Mutating a nanobody against a plant 1,3-beta-glucan synthase

The target, from a flowering-plant 1,3-beta-glucan synthase and possibly a single domain of it, is: MATFSMEVFDNEVVPSTLSSIAPILRVTAEIEPERPRVAYLCRFYAFEKAHRLDQNSIGRGVRQFKMALLQRLEKDNSPSLAKRVEKSDAREIESFYQQYYENYVRALDKGEQADRAQLGKAYQTAGVLFEVLRAVNKNEKVEEVNPEVRAHCLL

The starting nanobody (VHH) is: QVQLQESGGGLVQAGGSLRLSCAASGSINSIISMGWYRQAPGKEREFVAGIRSTGRTGYADSVKGRFTISRDNDTVYLQMNSLKPEDTAVYYCAAYTRLTDLDDSDADYWGQGTQVTVSS

Co-folded model of the target and the binder:
């Protein structure tokens, strides 16, 4: 059987053992035209997570997929791959998260009239941005987290 | 686990060339970057050159244009041309399993070092 059962990013199929990376890369692709720095941080997070999930690239296709992610990160305008996270990065990610969270709440308020696809997409996008924001905040000292962000975490 | 074995050091006249090799073995697929450092007596260890698994390279300003780092599967090479007495040092191979700026404090594995001596 010659079918692709998995998503393709940067001309590589997402390995089954790295399936949790696919949502992150979908969000990355969606936001990249509007916020290339946020997209870069999402892609960087996706690589780090993929590497943690299979450090020795034991899974089928994992080595090729991780290589493709790393090559894409190197082609972005800011070639420093170890550039430190700045406070403005966290605020920019939080702004996008807030936008998607508000869209999700607004879609829920429509009840039976809600577009289920739009609702699902908003929820998944918000989840990815929150995950990345949490990783960024661990690399910076941040005194407070917005209560709405914490509410999403409890879901 | 990764093991690194350097070779190719020795004594050479100023203006000469040497080629260092670093063979990696073990869990080599976990390596994101490899690099060369050097330490002269009484001085701090300093970055010389690095190469990522993608082939991207970086060099210290003091060696740009004279040294070339390259990789062939599990072996990393440092071609050193136009050698100067200032290049005299023990050269160490290092490997990284995380995406870093190649600070020596972030290296996960080190070789034992190979002596390079450049006579005037």
């Amino acid at each position: 059987m010659a079918t692709f059962s998995m998503e393709v990013f940067d001309n590589e199929v997402v390995p089954s053992t790295l399936s949790s990376i696919a949502p992150i890369l979908r969000v990355t692709a969606e936001i990249e035209p509007e916020r290339p720095r946020v997209a870069y941080l999402c892609r960087f997070y996706a690589f780090e997570k993929a590497h943690r999930l299979d450090q020795n690239s034991i899974g089928r296709g994992v080595r090729q997929f991780k290589m493709a992610l790393l090559q894409r990160l190197e082609k972005d305008n800011s070639p420093s791959l170890a550039k430190r996270v700045e406070k403005s990065d966290a605020r920019e990610i939080e702004s996008f998260y807030q936008q998607y969270y508000e869209n999700y709440v607004r879609a829920l308020d429509k009840g039976e009239q809600a577009d289920r696809a739009q609702l699902g997409k908003a929820y998944q996008t918000a989840g990815v941005l929150f995950e990345v924001l949490r990783a960024v905040n661990k690399n910076e000292k941040v005194e407070e987290v917005n209560p709405e962000v914490r509410a999403h975490c409890l879901l | 686990q990764v093991q690194l074995q350097e070779s190719g050091g020795g004594l050479v006249q100023a203006g000469g060339s040497l080629r260092l090799s670093c063979a990696a073995s073990g869990s080599i697929n976990s390596i994101i970057s490899m690099g060369w450092y050097r330490q002269a007596p009484g001085k701090e260890r300093e970055f010389v050159a690095g190469i990522r698994s993608t082939g991207r390279t970086g060099y210290a300003d003091s060696v740009k244009g004279r040294f070339t780092i390259s990789r062939d599967n599990d072996t990393v090479y440092l071609q050193m041309n136009s050698l100067k007495p200032e290049d005299t040092a023990v050269y160490y191979c290092a490997a990284y399993t995380r995406l870093t700026d190649l600070d020596d404090s972030d290296a996960d594995y080190w070789g034992q070092g190979t002596q390079v001596t450049v006579s005037s």

Residues are numbered sequentially along each chain, without an antibody numbering scheme. The site combines a helical surface of the target, including F44, F47, H51, M67, L70, Q71 and E74, with loops around Q55 and L81. At the start, the nanobody's CDR1 meets F47, H51, Q55 and N56, and its CDR2 lies along the stretch from M67 to L81. In CDR3, L99 rests against the target's F44, F47 and L70.

All structures and binding outcomes here come from prediction, and none has been measured. Each candidate carries one mutation and is compared with the parent sequence, meaning the best design up to that point.

The first candidate carries N29D in CDR1, where the original asparagine lies against the target's N56. Computed binding goes up. The aspartate keeps that contact and adds a salt bridge to the target's R63. Since the two side chains are nearly the same shape, the likely benefit is a negative charge placed near an arginine with little disturbance to the fit. N29D becomes part of the parent sequence.

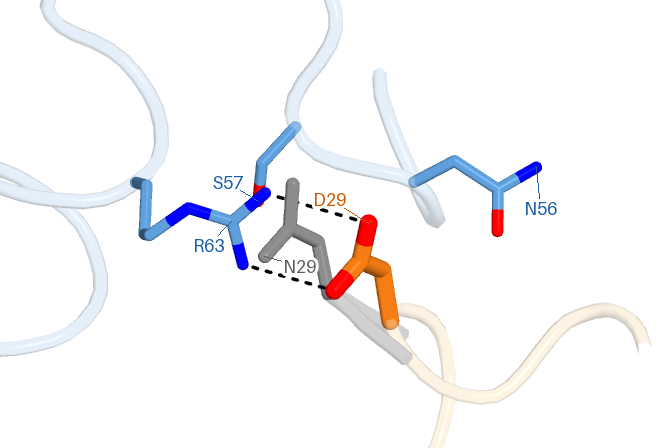
N29D beside target N56, S57 and R63, with the old side chain in gray, the new one in orange and target residues in blue. Only one of the repeated predictions is pictured each time, with dashes for its possible hydrogen bonds; the text counts only contacts that most of the models share.

Next comes T54H in CDR2. The threonine nestles among the target's M67, L70, Q71 and E74 and forms a hydrogen bond with E74. This candidate is a far poorer predicted binder, and no reliable pose emerges for it. A plausible reading is that the histidine ring cannot fit where a small hydroxyl-bearing side chain is so closely surrounded. T54 stays.

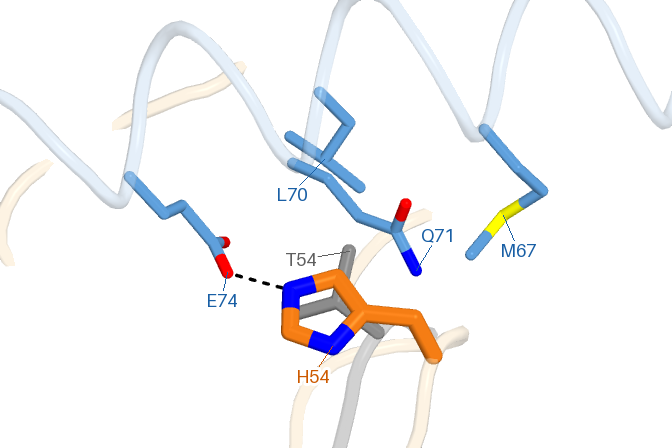
T54H with target M67, L70, Q71 and E74.

D103E lengthens an acidic CDR3 side chain that, in the current parent, forms a salt bridge with the target's R84. Computed binding is about the same. The glutamate makes no consistent contact with the target, which suggests that the bridge contributes little. Charged pairs exposed to water often gain little by meeting. The parent keeps D103.

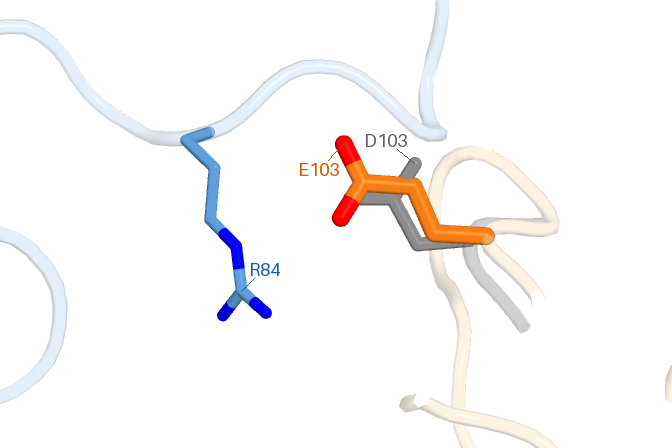
D103E with target R84.

Back in CDR2, S53I replaces a serine that only grazes the target's M67 and L70. The result is a better predicted binder. Isoleucine now packs against both residues, probably covering nonpolar surface that the short, polar serine leaves open. Elsewhere, the nanobody's R56 gains a hydrogen bond to the backbone of target P79, while D103 loses its bridge to R84, another sign that this bridge is dispensable. S53I is carried forward alongside N29D.

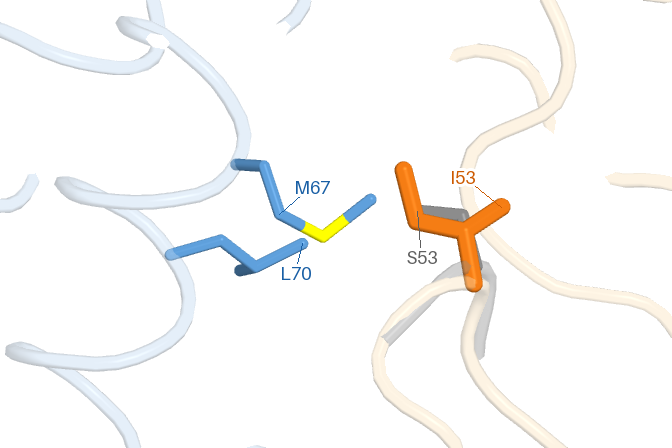
S53I with target M67 and L70.

T57S removes a methyl group from a CDR2 residue that lightly brushes the target's L81. Computed binding hardly moves. Serine brushes L81 just as lightly, so the methyl group seems to do little for the interface. The mutation is not kept.

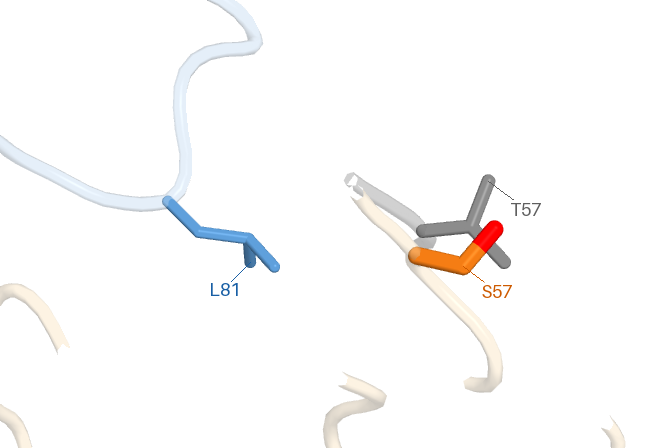
T57S with target L81.

In CDR3, D101V puts a nonpolar side chain in place of an aspartate that packs against the target's K83 and R84 and forms a salt bridge with R84. The candidate is about as good a predicted binder as its parent. Valine makes only glancing contact with A82 and K83, and the pose shifts: the nanobody's R52 and L102 come away from target L81, and R56 loses its hydrogen bond to P79. The contacts do not explain why these losses cost so little, though this edge of the interface may simply be adaptable. D101 remains.

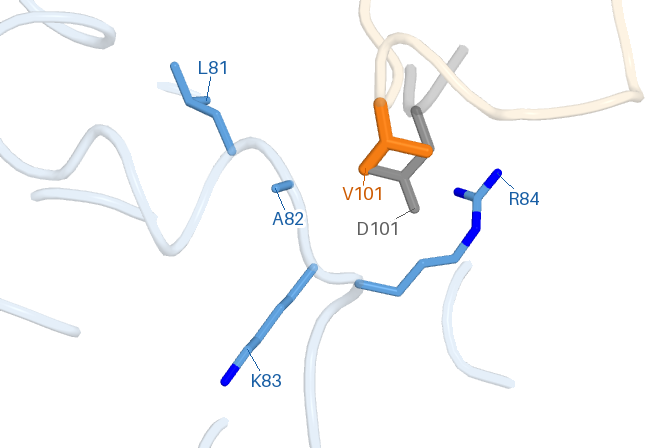
D101V with target L81, A82, K83 and R84.

T54I returns to the threonine that sits among the target's M67, L70, Q71 and E74 and hydrogen-bonds to E74. Computed binding drops steeply, and the model cannot place the nanobody with confidence. Isoleucine is branched like threonine, but it is larger and has no hydroxyl. Together with the histidine result, this suggests that the position needs small size, the hydrogen bond, or both. The parent sequence is unchanged.

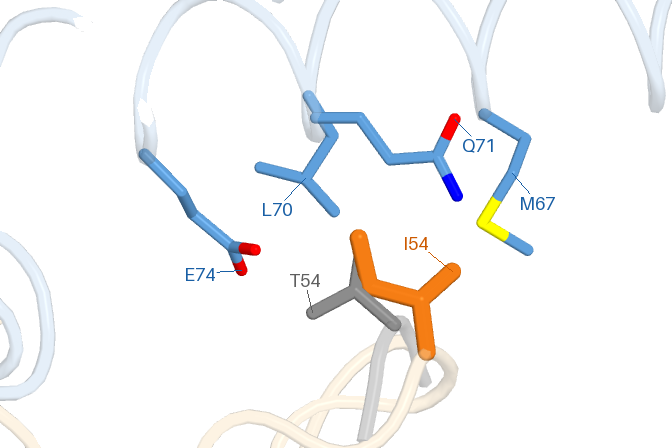
T54I laid onto the parent's pose, with target M67, L70, Q71 and E74.

With T57W, the threonine that brushes target L81 becomes the largest amino acid. This is a much poorer predicted binder, again without a dependable pose. Since serine is tolerated here, bulk is the likely problem: the indole ring may collide with the target or distort CDR2. Light contact evidently need not mean there is room to grow. T57 is retained.

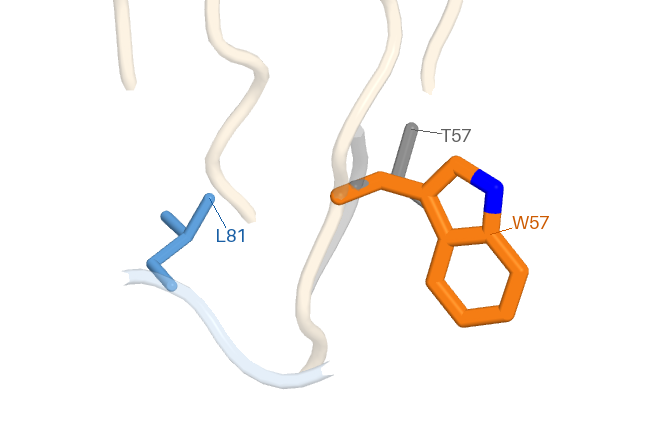
T57W laid onto the parent's pose, with target L81.

R56F changes the neighboring CDR2 residue, an arginine that lies along the target's E74, P79 and L81 and hydrogen-bonds to the backbone of S78 and P79. Computed binding goes down sharply. Phenylalanine packs against E74 and N77 but has none of the arginine's hydrogen bonds. The nanobody's R52 also loses contact with E74, and L102 with L81. A rigid, uncharged ring seems ill suited to a spot lined by a glutamate and backbone oxygens, and the parent keeps R56.

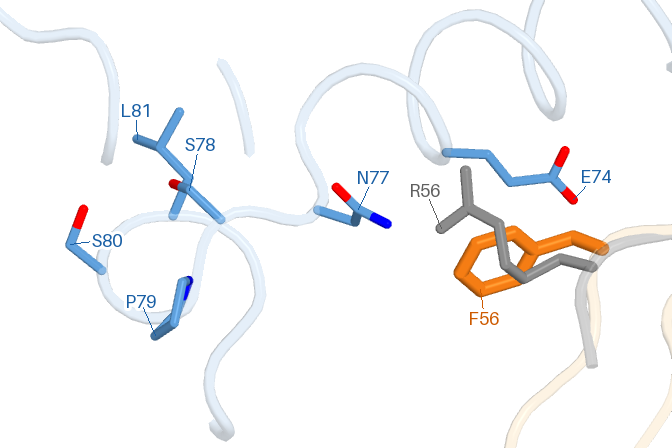
R56F with target E74, N77, S78, P79, S80 and L81.

G58D adds an acidic side chain to a CDR2 glycine that has only marginal contact with the target's L81. Predicted binding is essentially level with the parent's. The aspartate finds no lasting partner. Around it, the nanobody's S30 gains a backbone hydrogen bond to target N56, L99 reaches L81 and D101 reaches A82, while L102 leaves L81. These rearrangements may roughly cancel, and G58 stays.

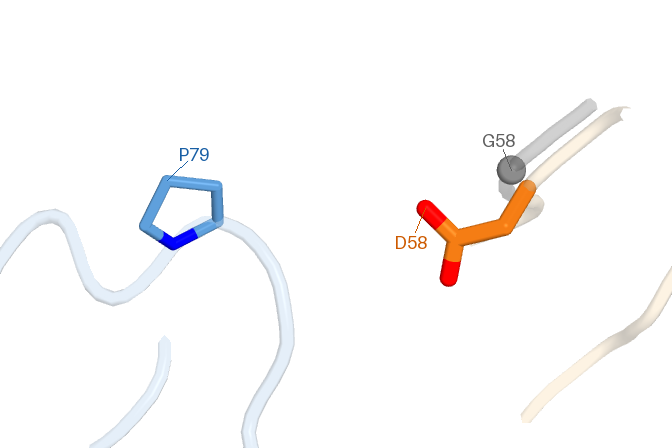
G58D with target P79.

L102Q makes a CDR3 residue polar where the leucine packs against the target's L81. There is no appreciable change in computed binding. Glutamine does not hold on to the target. The nanobody's S30 gains its backbone hydrogen bond to N56, while R52 loses its packing on E74 and L99 loses a backbone hydrogen bond to the target's E48. The leucine pairing thus appears to be a minor part of the interface. The mutation is set aside.

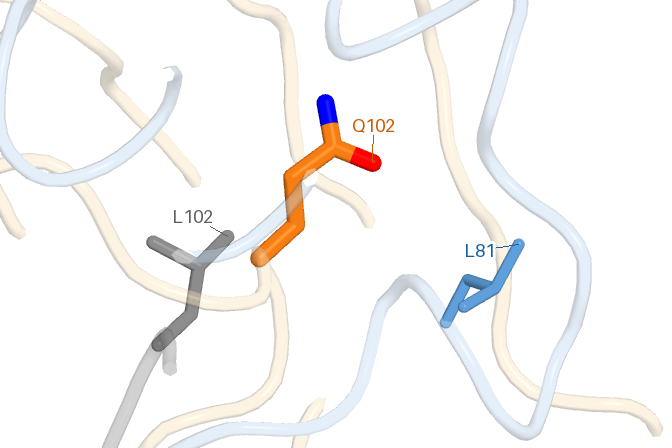
L102Q with target L81.

R56N puts a short, neutral amide in place of the arginine that spans the target's E74, P79 and L81 and bonds to the loop backbone. It gives a poorer predicted binder, though the fall is smaller than with phenylalanine. Asparagine touches only E74. Polarity alone appears insufficient, so the missing ingredient could be reach, positive charge or both. Arginine stays in the parent sequence.

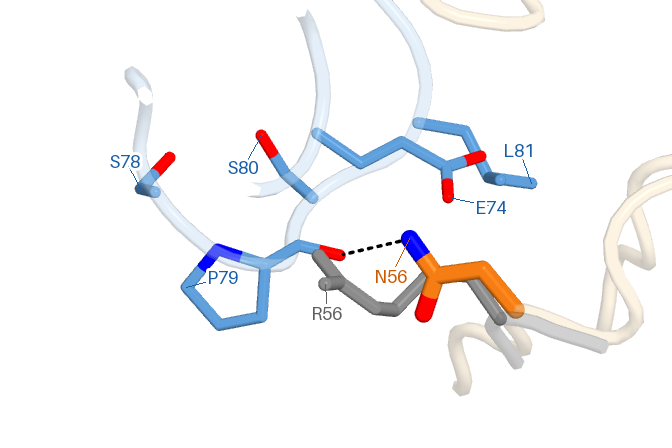
R56N with target E74, S78, P79, S80 and L81.

D29I revisits CDR1, where the aspartate now packs against the target's N56 and R63 and forms the salt bridge with R63. Computed binding falls a long way, and no trustworthy pose is found. Isoleucine cannot pair with the arginine, and it probably brings unwelcome nonpolar bulk to a polar patch. D29 is kept.

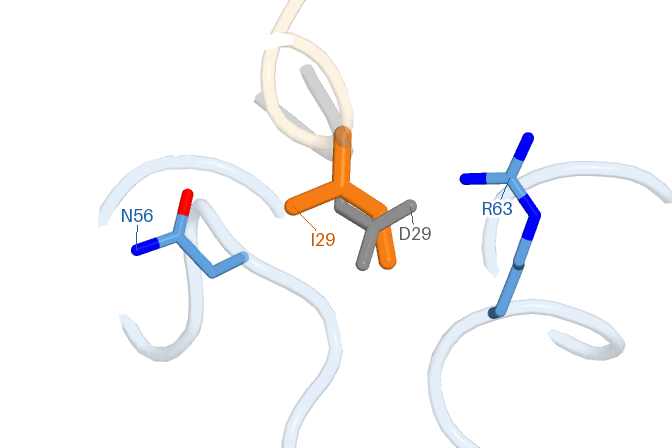
D29I with target N56 and R63.

D29S exchanges the same aspartate, with its contacts to target N56 and R63, for a small polar residue. This candidate is a poorer predicted binder, though less severely so than the isoleucine version. Serine still touches N56 but has no contact with R63, much like the original asparagine. Both neutral polar residues fall short of aspartate, which supports the inference that the charge is what helps. The parent again keeps D29.

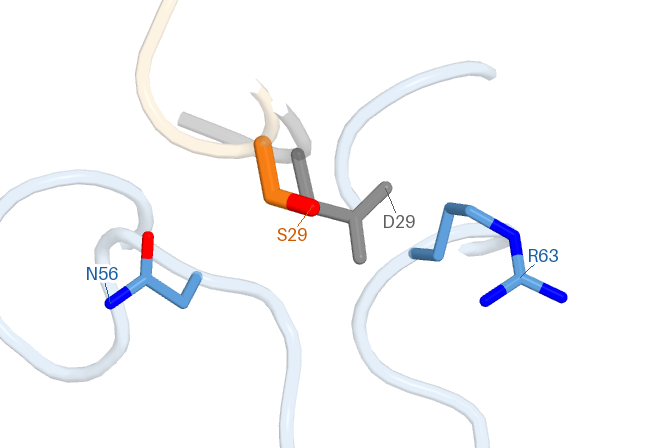
D29S with target N56 and R63.

R56K substitutes lysine for the CDR2 arginine that contacts the target's E74, P79 and L81 and the backbone of S78 and P79. Computed binding holds roughly steady. Like asparagine, lysine packs only against E74 and lacks the backbone hydrogen bonds, yet it carries no clear penalty. Those bonds therefore look less important than they first seem. What arginine and lysine share, and asparagine and phenylalanine lack, is a long, flexible side chain with a positive charge, which probably suits the acidic E74. With no gain from the swap, R56 remains.

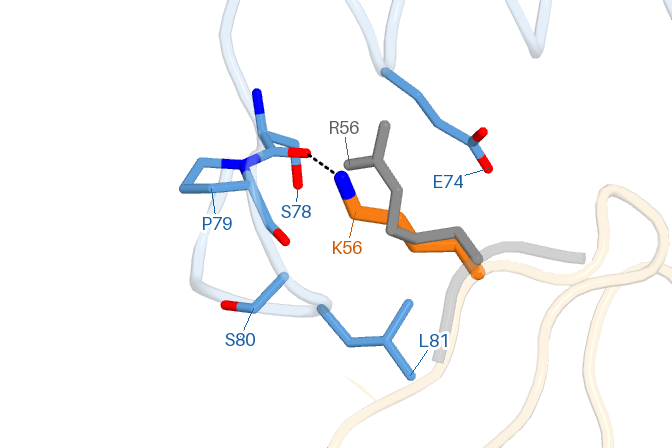
R56K with target E74, S78, P79, S80 and L81.

T97I alters a CDR3 residue whose backbone forms a hydrogen bond with the target's H51. Computed binding goes up. Isoleucine keeps that bond and adds no contact of its own. Elsewhere, the nanobody's L99 gains packing on L81 and D101 gains a hydrogen bond to the backbone of A82. Meanwhile R52 loses its packing on E74, and the hydrogen bonds from R56 to P79 and from L99 to E48 disappear. The contacts offer no clear explanation, but isoleucine may help indirectly by changing how CDR3 sits. T97I joins the parent sequence.

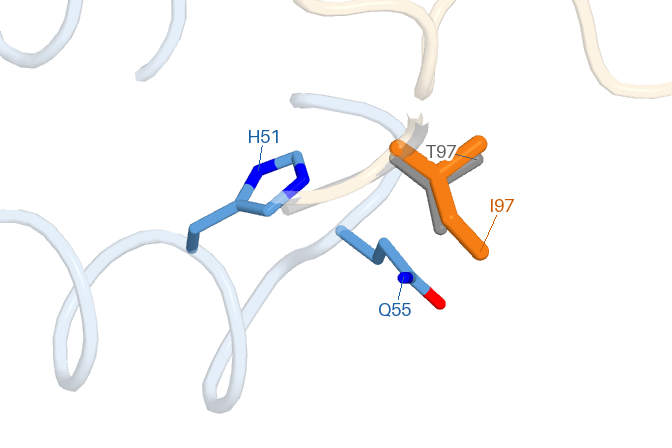
T97I with target H51 and Q55.

The best design overall combines N29D, S53I and T97I. It is a far better predicted binder than the starting nanobody, although its modelled interface is only moderately certain. Its sequence is: QVQLQESGGGLVQAGGSLRLSCAASGSIDSIISMGWYRQAPGKEREFVAGIRITGRTGYADSVKGRFTISRDNDTVYLQMNSLKPEDTAVYYCAAYIRLTDLDDSDADYWGQGTQVTVSS

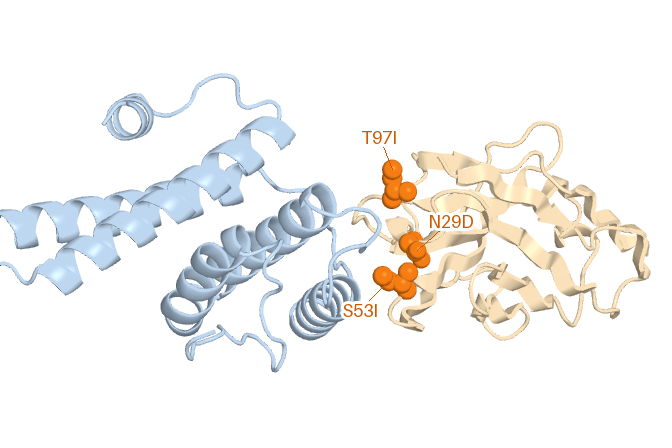
The whole final complex, with the target in pale blue, the nanobody in pale orange and the side chains that differ from the start as orange spheres.

For this target, the predictions favor nonpolar packing on the helices with matching charges alongside. On the nanobody, they favor aspartate at 29 facing the target's R63, isoleucine at 53 against M67 and L70, and the small, hydrogen-bonding threonine at 54 beside E74. Position 56 does best with arginine or lysine, and 97 prefers isoleucine to threonine. The final model also has I32 on the target's F47 and H51, R52 in a salt bridge with E74, and L99 against F44, F47, L70 and L81, although no candidate mutates these residues.

The predictions argue against larger side chains at 54, a bulky ring at 57, and uncharged residues at 29 or 56, especially hydrophobic ones. Positions 58 and 101 to 103 tolerate the substitutions tried but gain nothing from them, so computed binding appears to depend less on these peripheral contacts than on the fit against the target's helices.